User: The target is a cell division ZapA family protein from Pseudomonadota, and the binder is an antibody Fv.

Target: MANVTLTIGTRPFTVACRDGEEARLQQLGRMLDERWPGALRAAGNVPGERAMLFVALMLADALDEIQHRPPEGAAVSEPALARIADRLEALANALERDPVAG

Starting design: VH: EVQLVESGGGLVQPGGSLKLSCAASSYNFGNAAINWVRQAPGKGLEWVARINTKAKNYDTYYADSVKDRFTISRDDSKNTAYLQMNNLKTEDTAVYYCARMKTFILDYVDYWGQGTLVTVSS VL: QTVVTQEPSLTVSPGGTVTLTCGSSTGADLSGYDVNWVQQKPGQAPRGLIGDTDLRISGTPARFSGSLLGGKAALTLSGVQPEDEAEYYCLLLGSSYAVFGGGTKLTVL

How does the design sit?

Reply: It lies against the target's helices. Heavy-chain Phe104, Ile105 and Leu106 in CDR-H3 cover a hydrophobic patch around target Phe54, Leu57 and Met58. Heavy-chain Tyr27, Asn28, Arg100 and Lys102 meet the acidic target residues Asp61, Asp64 and Glu65. In CDR-L2, light-chain Asp52 and Asp54 form salt bridges with target Arg41, and light-chain Arg56 with target Glu34.

Numbering is sequential along each chain. All structures and outcomes here are computed estimates, not measurements.

User: The first trial is heavy-chain I105Y. Ile105 rests against target Phe54, Leu57 and Met58. Is the variant predicted to be the better binder?

Reply: No, predicted far worse. Tyr105 keeps target Phe54 and Leu57 but loses Met58. The pose shifts, and heavy-chain Phe104 and Leu106 also lose packing, suggesting that the ring is too bulky for this patch.

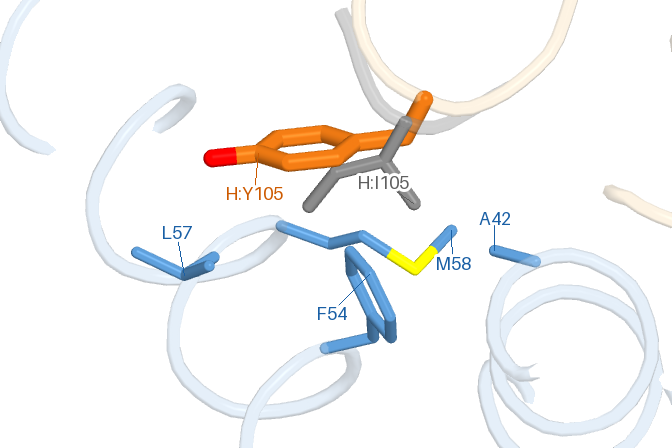
Heavy-chain I105Y, with the old side chain gray, the new one orange, and target Ala42, Phe54, Leu57 and Met58 blue. In every panel, a dashed line is a polar contact in that particular model; the text goes by what most predictions agree on, which may be fewer bonds.

User: Light-chain Thr53 only grazes target Arg41. Would T53Q bind better or worse than the running best?

Reply: Neither; it is predicted about the same, so the starting design stays. Gln53 reaches far enough to lie against target Arg41 and the pose shifts, but the added contact brings no evident benefit.

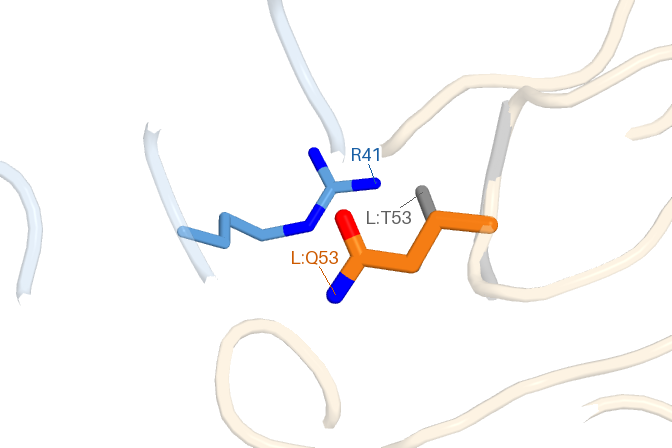
Light-chain T53Q beside target Arg41, with the old binder laid onto the new pose.

User: Heavy-chain Arg100 forms a salt bridge with target Glu65. How would R100N change the interaction?

Reply: It is predicted to weaken it greatly. Asn100 makes no steady contact, the pose shifts, and heavy-chain Asn28 and Leu106 lose target Glu65 and Met58, respectively. The long, charged arginine probably anchors the loop.

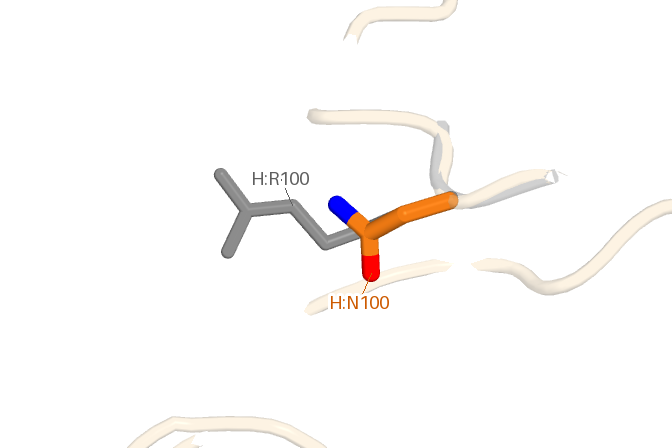
Heavy-chain R100N, overlaid in the new pose, with no target residue close enough to draw.

User: Heavy-chain Leu106 touches target Gly38 and Met58, and light-chain Asp54 pairs with target Arg41. Do heavy-chain L106Q and light-chain D54F together push affinity up or down?

Reply: Up, by prediction, and this becomes the running best. Gln106 keeps both contacts, while light-chain Phe54 trades the salt bridge for packing on target Pro37. Light-chain Leu55 now meets target Arg35, and light-chain Arg56 meets target Arg30 despite their like charges, though light-chain Asp52 loses a backbone hydrogen bond to target Arg41. Aromatic rings often sit well on proline, but neither mutation can be credited alone.

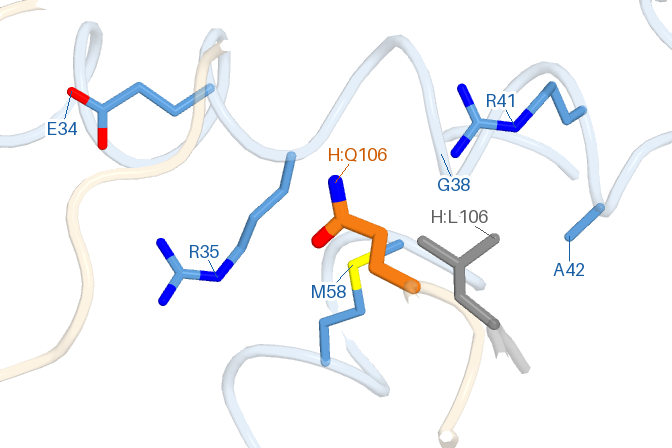
Heavy-chain L106Q among target Glu34, Arg35, Gly38, Arg41, Ala42 and Met58.

User: Heavy-chain Gln106 now lies against target Gly38 and Met58. Rate Q106F: helps, hurts, or neutral?

Reply: Hurts, as modelled. Phe106 touches the same residues, and light-chain Leu55 gains target Glu34, so the contacts don't explain the drop. The ring may be too large here.

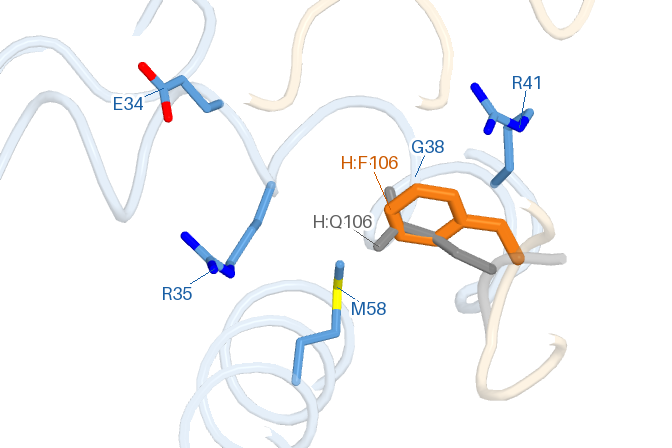
Heavy-chain Q106F among target Glu34, Arg35, Gly38, Arg41 and Met58.

User: Heavy-chain Tyr27 hydrogen-bonds to target Asp64 and touches Glu65 and His68; light-chain Phe54 covers target Pro37. Is heavy-chain Y27L with light-chain F54V predicted to bind better?

Reply: No, predicted worse. Leu27 only brushes target His68, while Val54 touches target Glu34 and Pro37. The shifted pose adds some CDR-H3 contacts but breaks the bond from heavy-chain Asn28 to target Glu65. Losing tyrosine's hydroxyl and ring may matter, though either mutation could be responsible.

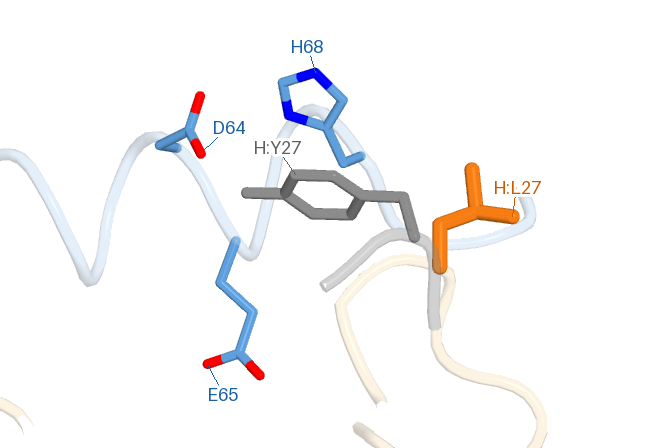
Heavy-chain Y27L beside target Asp64, Glu65 and His68.

User: Light-chain Phe54 and Leu55 rest on target Pro37 and Arg35, respectively. Would F54W with L55D bind better or worse than the running best?

Reply: Far worse, in the prediction. No reliable pose emerges, so there are no contacts to read. An acid near target Glu34 could be repelled, or tryptophan could crowd the site.

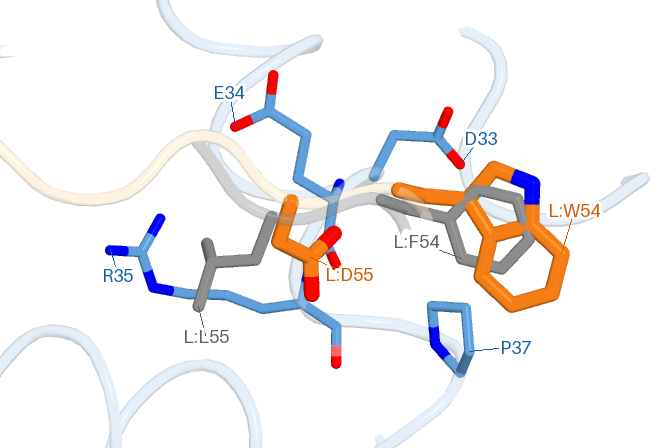
Light-chain F54W and L55D laid onto the earlier pose, near target Asp33, Glu34, Arg35 and Pro37.

User: How would heavy-chain Y27R with F104W change the interaction? Tyr27 engages target Asp64, Glu65 and His68, and Phe104 lies on target Leu57 and Asp61.

Reply: It is expected to weaken it. Trp104 keeps the same partners, but Arg27 only skims target His68, Arg69 and Pro70. The lost tyrosine contacts are again a plausible cause, although the larger ring at 104 may contribute.

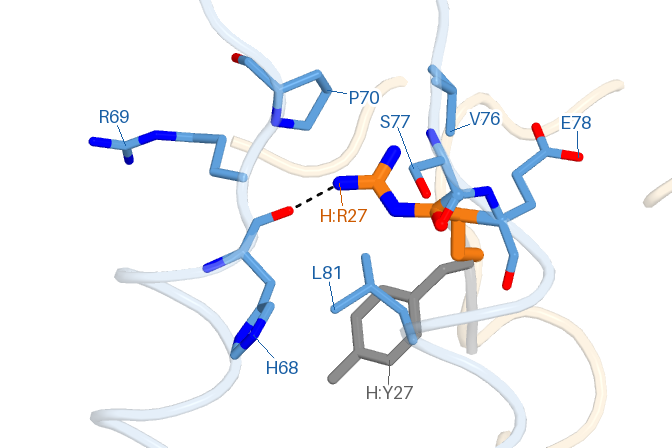
Heavy-chain Y27R, overlaid in the new pose, near target residues including His68, Arg69 and Pro70.

User: Light-chain Asp52 pairs with target Arg41. Light-chain Arg56 lies against target Arg30 and Glu34, holding the latter by a salt bridge and a backbone hydrogen bond. Do D52E and R56Y push affinity up or down?

Reply: Sharply down, as computed. Glu52 keeps its salt bridge, but Tyr56 hardly reaches target Glu34. The pose shifts, light-chain Phe54 leaves target Pro37, and light-chain framework residues Ala62 and Phe64 lose their backbone hydrogen bonds to target Arg30. Arg56 may organize this edge of the interface, though the trial doesn't isolate it.

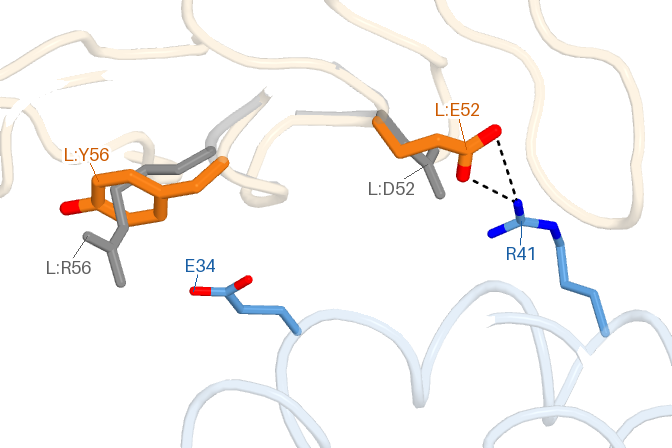
Light-chain D52E and R56Y, overlaid in the new pose, with target Glu34 and Arg41.

User: Light-chain Leu55 leans on target Arg35. Does L55Y help, hurt, or make no difference?

Reply: It hurts predicted binding. Tyr55 touches target Glu34 and Arg35 and hydrogen-bonds to the latter, but light-chain Arg56 loses its packing on target Arg30, and light-chain Phe64 its bond there. Accommodating the ring seems to cost more than its new contacts return.

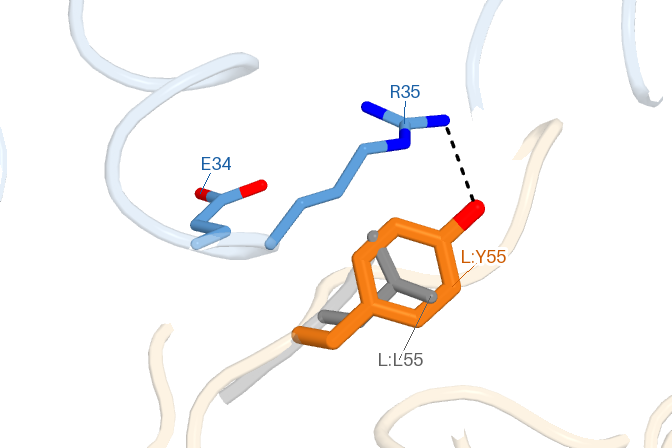
Light-chain L55Y beside target Glu34 and Arg35.

User: Heavy-chain Arg100 pairs with target Glu65, and light-chain Arg56 engages target Glu34 and Arg30. Is heavy-chain R100K with light-chain R56F predicted to be the better binder?

Reply: No, predicted far worse. Lys100 keeps the salt bridge, while Phe56 only grazes target Glu34. Heavy-chain Lys102 gains target Glu65, but heavy-chain Tyr27 and Asn28 lose it, and light-chain Ala62 loses target Arg30. Both polar networks look disturbed, so either mutation may contribute.

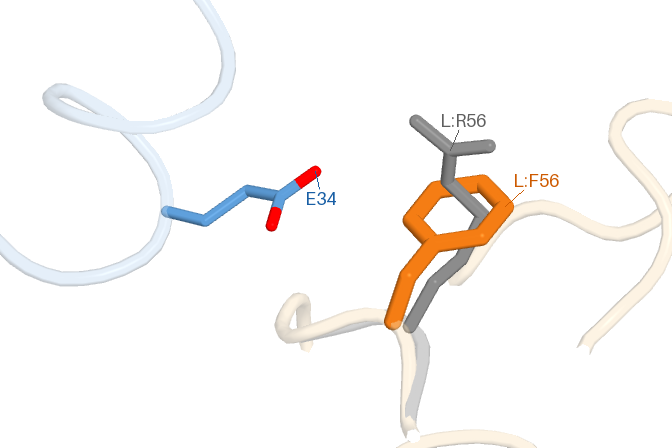
Light-chain R56F, overlaid in the new pose, beside target Glu34.

User: Heavy-chain Phe104 touches target Leu57 and Asp61, and light-chain Leu55 touches target Arg35. Would heavy-chain F104Y with light-chain L55F bind better or worse?

Reply: Worse than the running best, as modelled. Both keep their partners and Phe55 adds target Glu34, so the contacts offer no explanation. The result does echo the earlier aromatic ring at light-chain 55.

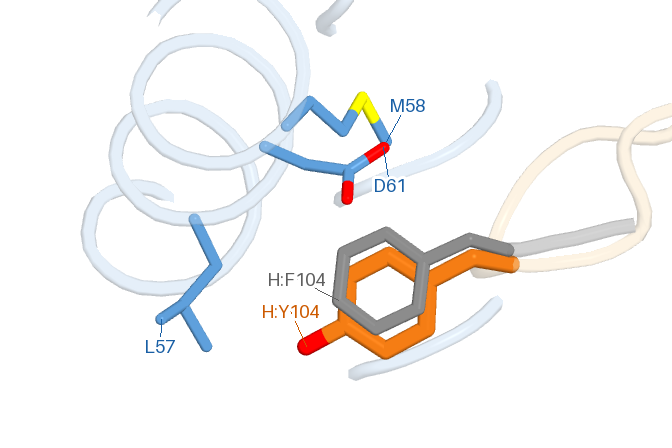
Heavy-chain F104Y beside target Leu57, Met58 and Asp61.

User: How would light-chain L55E alone, replacing the leucine against target Arg35, change the interaction?

Reply: It is predicted to weaken it severely, and the binder can't be placed with confidence. Glutamate could in principle pair with target Arg35, but repulsion from neighbouring Glu34 and the loss of leucine's nonpolar packing may outweigh that.

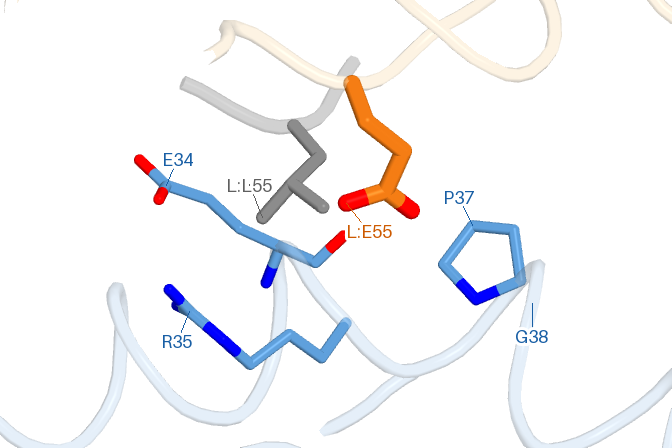
Light-chain L55E near target Glu34, Arg35, Pro37 and Gly38.

User: Heavy-chain Lys102 forms a salt bridge with target Asp61. Does K102E push affinity up or down?

Reply: Down, by prediction. Glu102 puts a negative charge close to target Asp61, presumably turning attraction into repulsion.

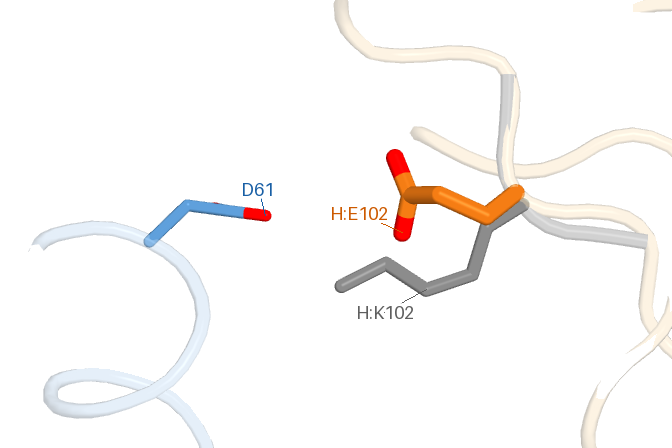
Heavy-chain K102E beside target Asp61.

User: Heavy-chain Gln106 contacts target Gly38 and Met58, and light-chain Leu55 contacts target Arg35. Rate heavy-chain Q106Y with light-chain L55Q: helps, hurts, or neutral?

Reply: Hurts badly, as computed, with no dependable pose to inspect. A bulky ring at 106 and the loss of leucine at 55 both resemble earlier setbacks, but their shares can't be separated.

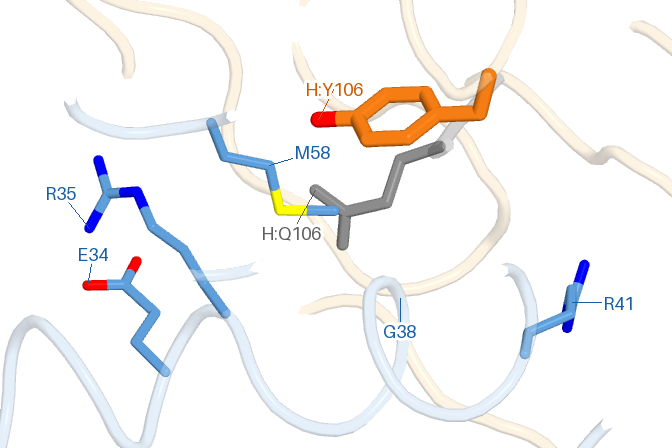
Heavy-chain Q106Y among target Glu34, Arg35, Gly38, Arg41 and Met58.

User: Light-chain Arg56 holds target Glu34 and lies against Arg30. Is R56K, which keeps the charge, predicted to bind better?

Reply: No, predicted worse. Lys56 retains the salt bridge and packing with target Glu34, but loses the backbone hydrogen bond and the contact with target Arg30. Light-chain Ala62 and Phe64 also release that arginine. Charge alone seems insufficient; the flat guanidinium group probably matters too.

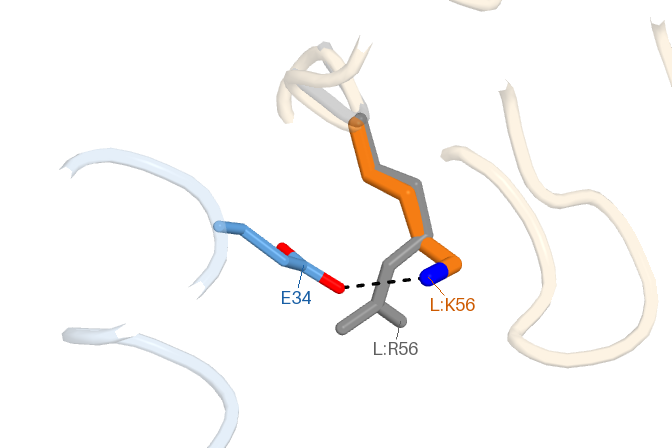
Light-chain R56K, overlaid in the new pose, beside target Glu34.

User: Heavy-chain Q106N shortens the glutamine that touches target Gly38 and Met58. Would it bind better or worse than the running best?

Reply: Better, in the prediction, and it becomes the running best. Asn106 keeps target Met58 but no longer rests on Gly38. The contacts don't explain the gain, though a smaller amide may fit more easily in a spot where rings fare poorly.

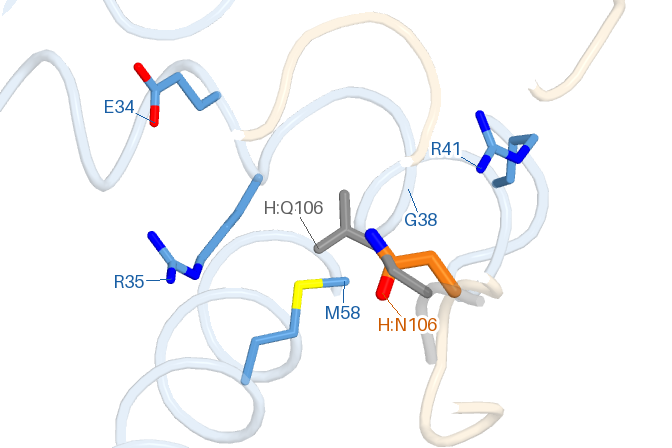
Heavy-chain Q106N among target Glu34, Arg35, Gly38, Arg41 and Met58.

User: Light-chain Asp52 still pairs with target Arg41, and light-chain Arg56 engages target Glu34 and Arg30. How would D52E with R56N change the interaction?

Reply: It is expected to weaken it greatly. Glu52 keeps the salt bridge, but Asn56 scarcely meets target Glu34. The pose shifts, and although light-chain Leu55 gains target Glu34, light-chain Ala62 and Phe64 lose target Arg30. Losing Arg56 is the likelier cause, but D52E is never tried alone.

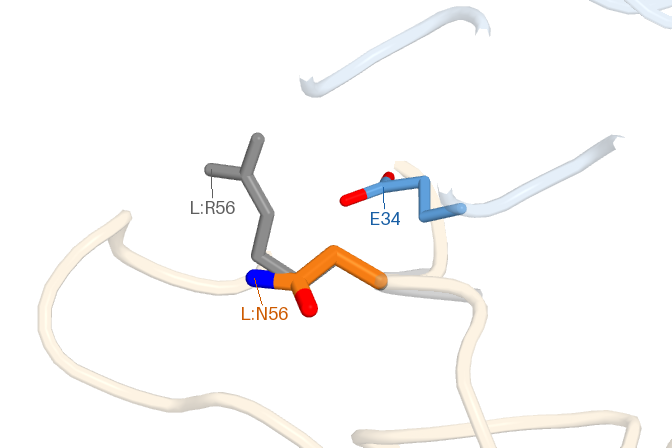
Light-chain R56N, overlaid in the new pose, beside target Glu34.

User: Which design is best overall?

Reply: The one carrying heavy-chain L106N, reached through glutamine, and light-chain D54F. It is predicted to bind better than the start, with a confidently modelled interface.

Final design: VH: EVQLVESGGGLVQPGGSLKLSCAASSYNFGNAAINWVRQAPGKGLEWVARINTKAKNYDTYYADSVKDRFTISRDDSKNTAYLQMNNLKTEDTAVYYCARMKTFINDYVDYWGQGTLVTVSS VL: QTVVTQEPSLTVSPGGTVTLTCGSSTGADLSGYDVNWVQQKPGQAPRGLIGDTFLRISGTPARFSGSLLGGKAALTLSGVQPEDEAEYYCLLLGSSYAVFGGGTKLTVL

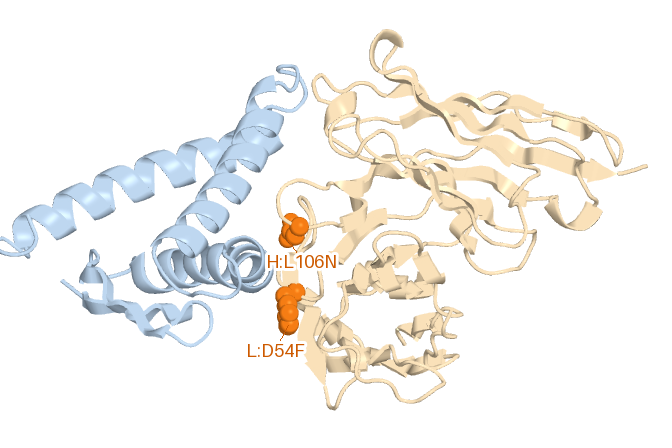
The final complex, with the target pale blue, the binder pale orange, and heavy-chain Asn106 and light-chain Phe54 as orange spheres.

User: What does this target want from a binder?

Reply: The predictions favor a hydrophobic centre flanked by matched charges. Heavy-chain Phe104 and Ile105 cover target Phe54, Leu57 and Met58, with a small amide preferred at heavy-chain 106. The target's acidic stretch calls for positive heavy-chain Arg100 and Lys102, supported by hydrogen bonds from heavy-chain Tyr27 and Asn28.

On the light chain, they favor arginine specifically at 56 for target Glu34 and Arg30, leucine at 55 against target Arg35, and an acid kept at 52 for target Arg41. Phenylalanine at 54 appears to suit target Pro37, though its benefit is seen only in a paired mutation.

They argue against aromatic rings at heavy-chain 105 and 106 or light-chain 55, acids at light-chain 55 or heavy-chain 102, and a short neutral residue at heavy-chain 100. An added contact is unlikely to pay if it displaces those its neighbours already make.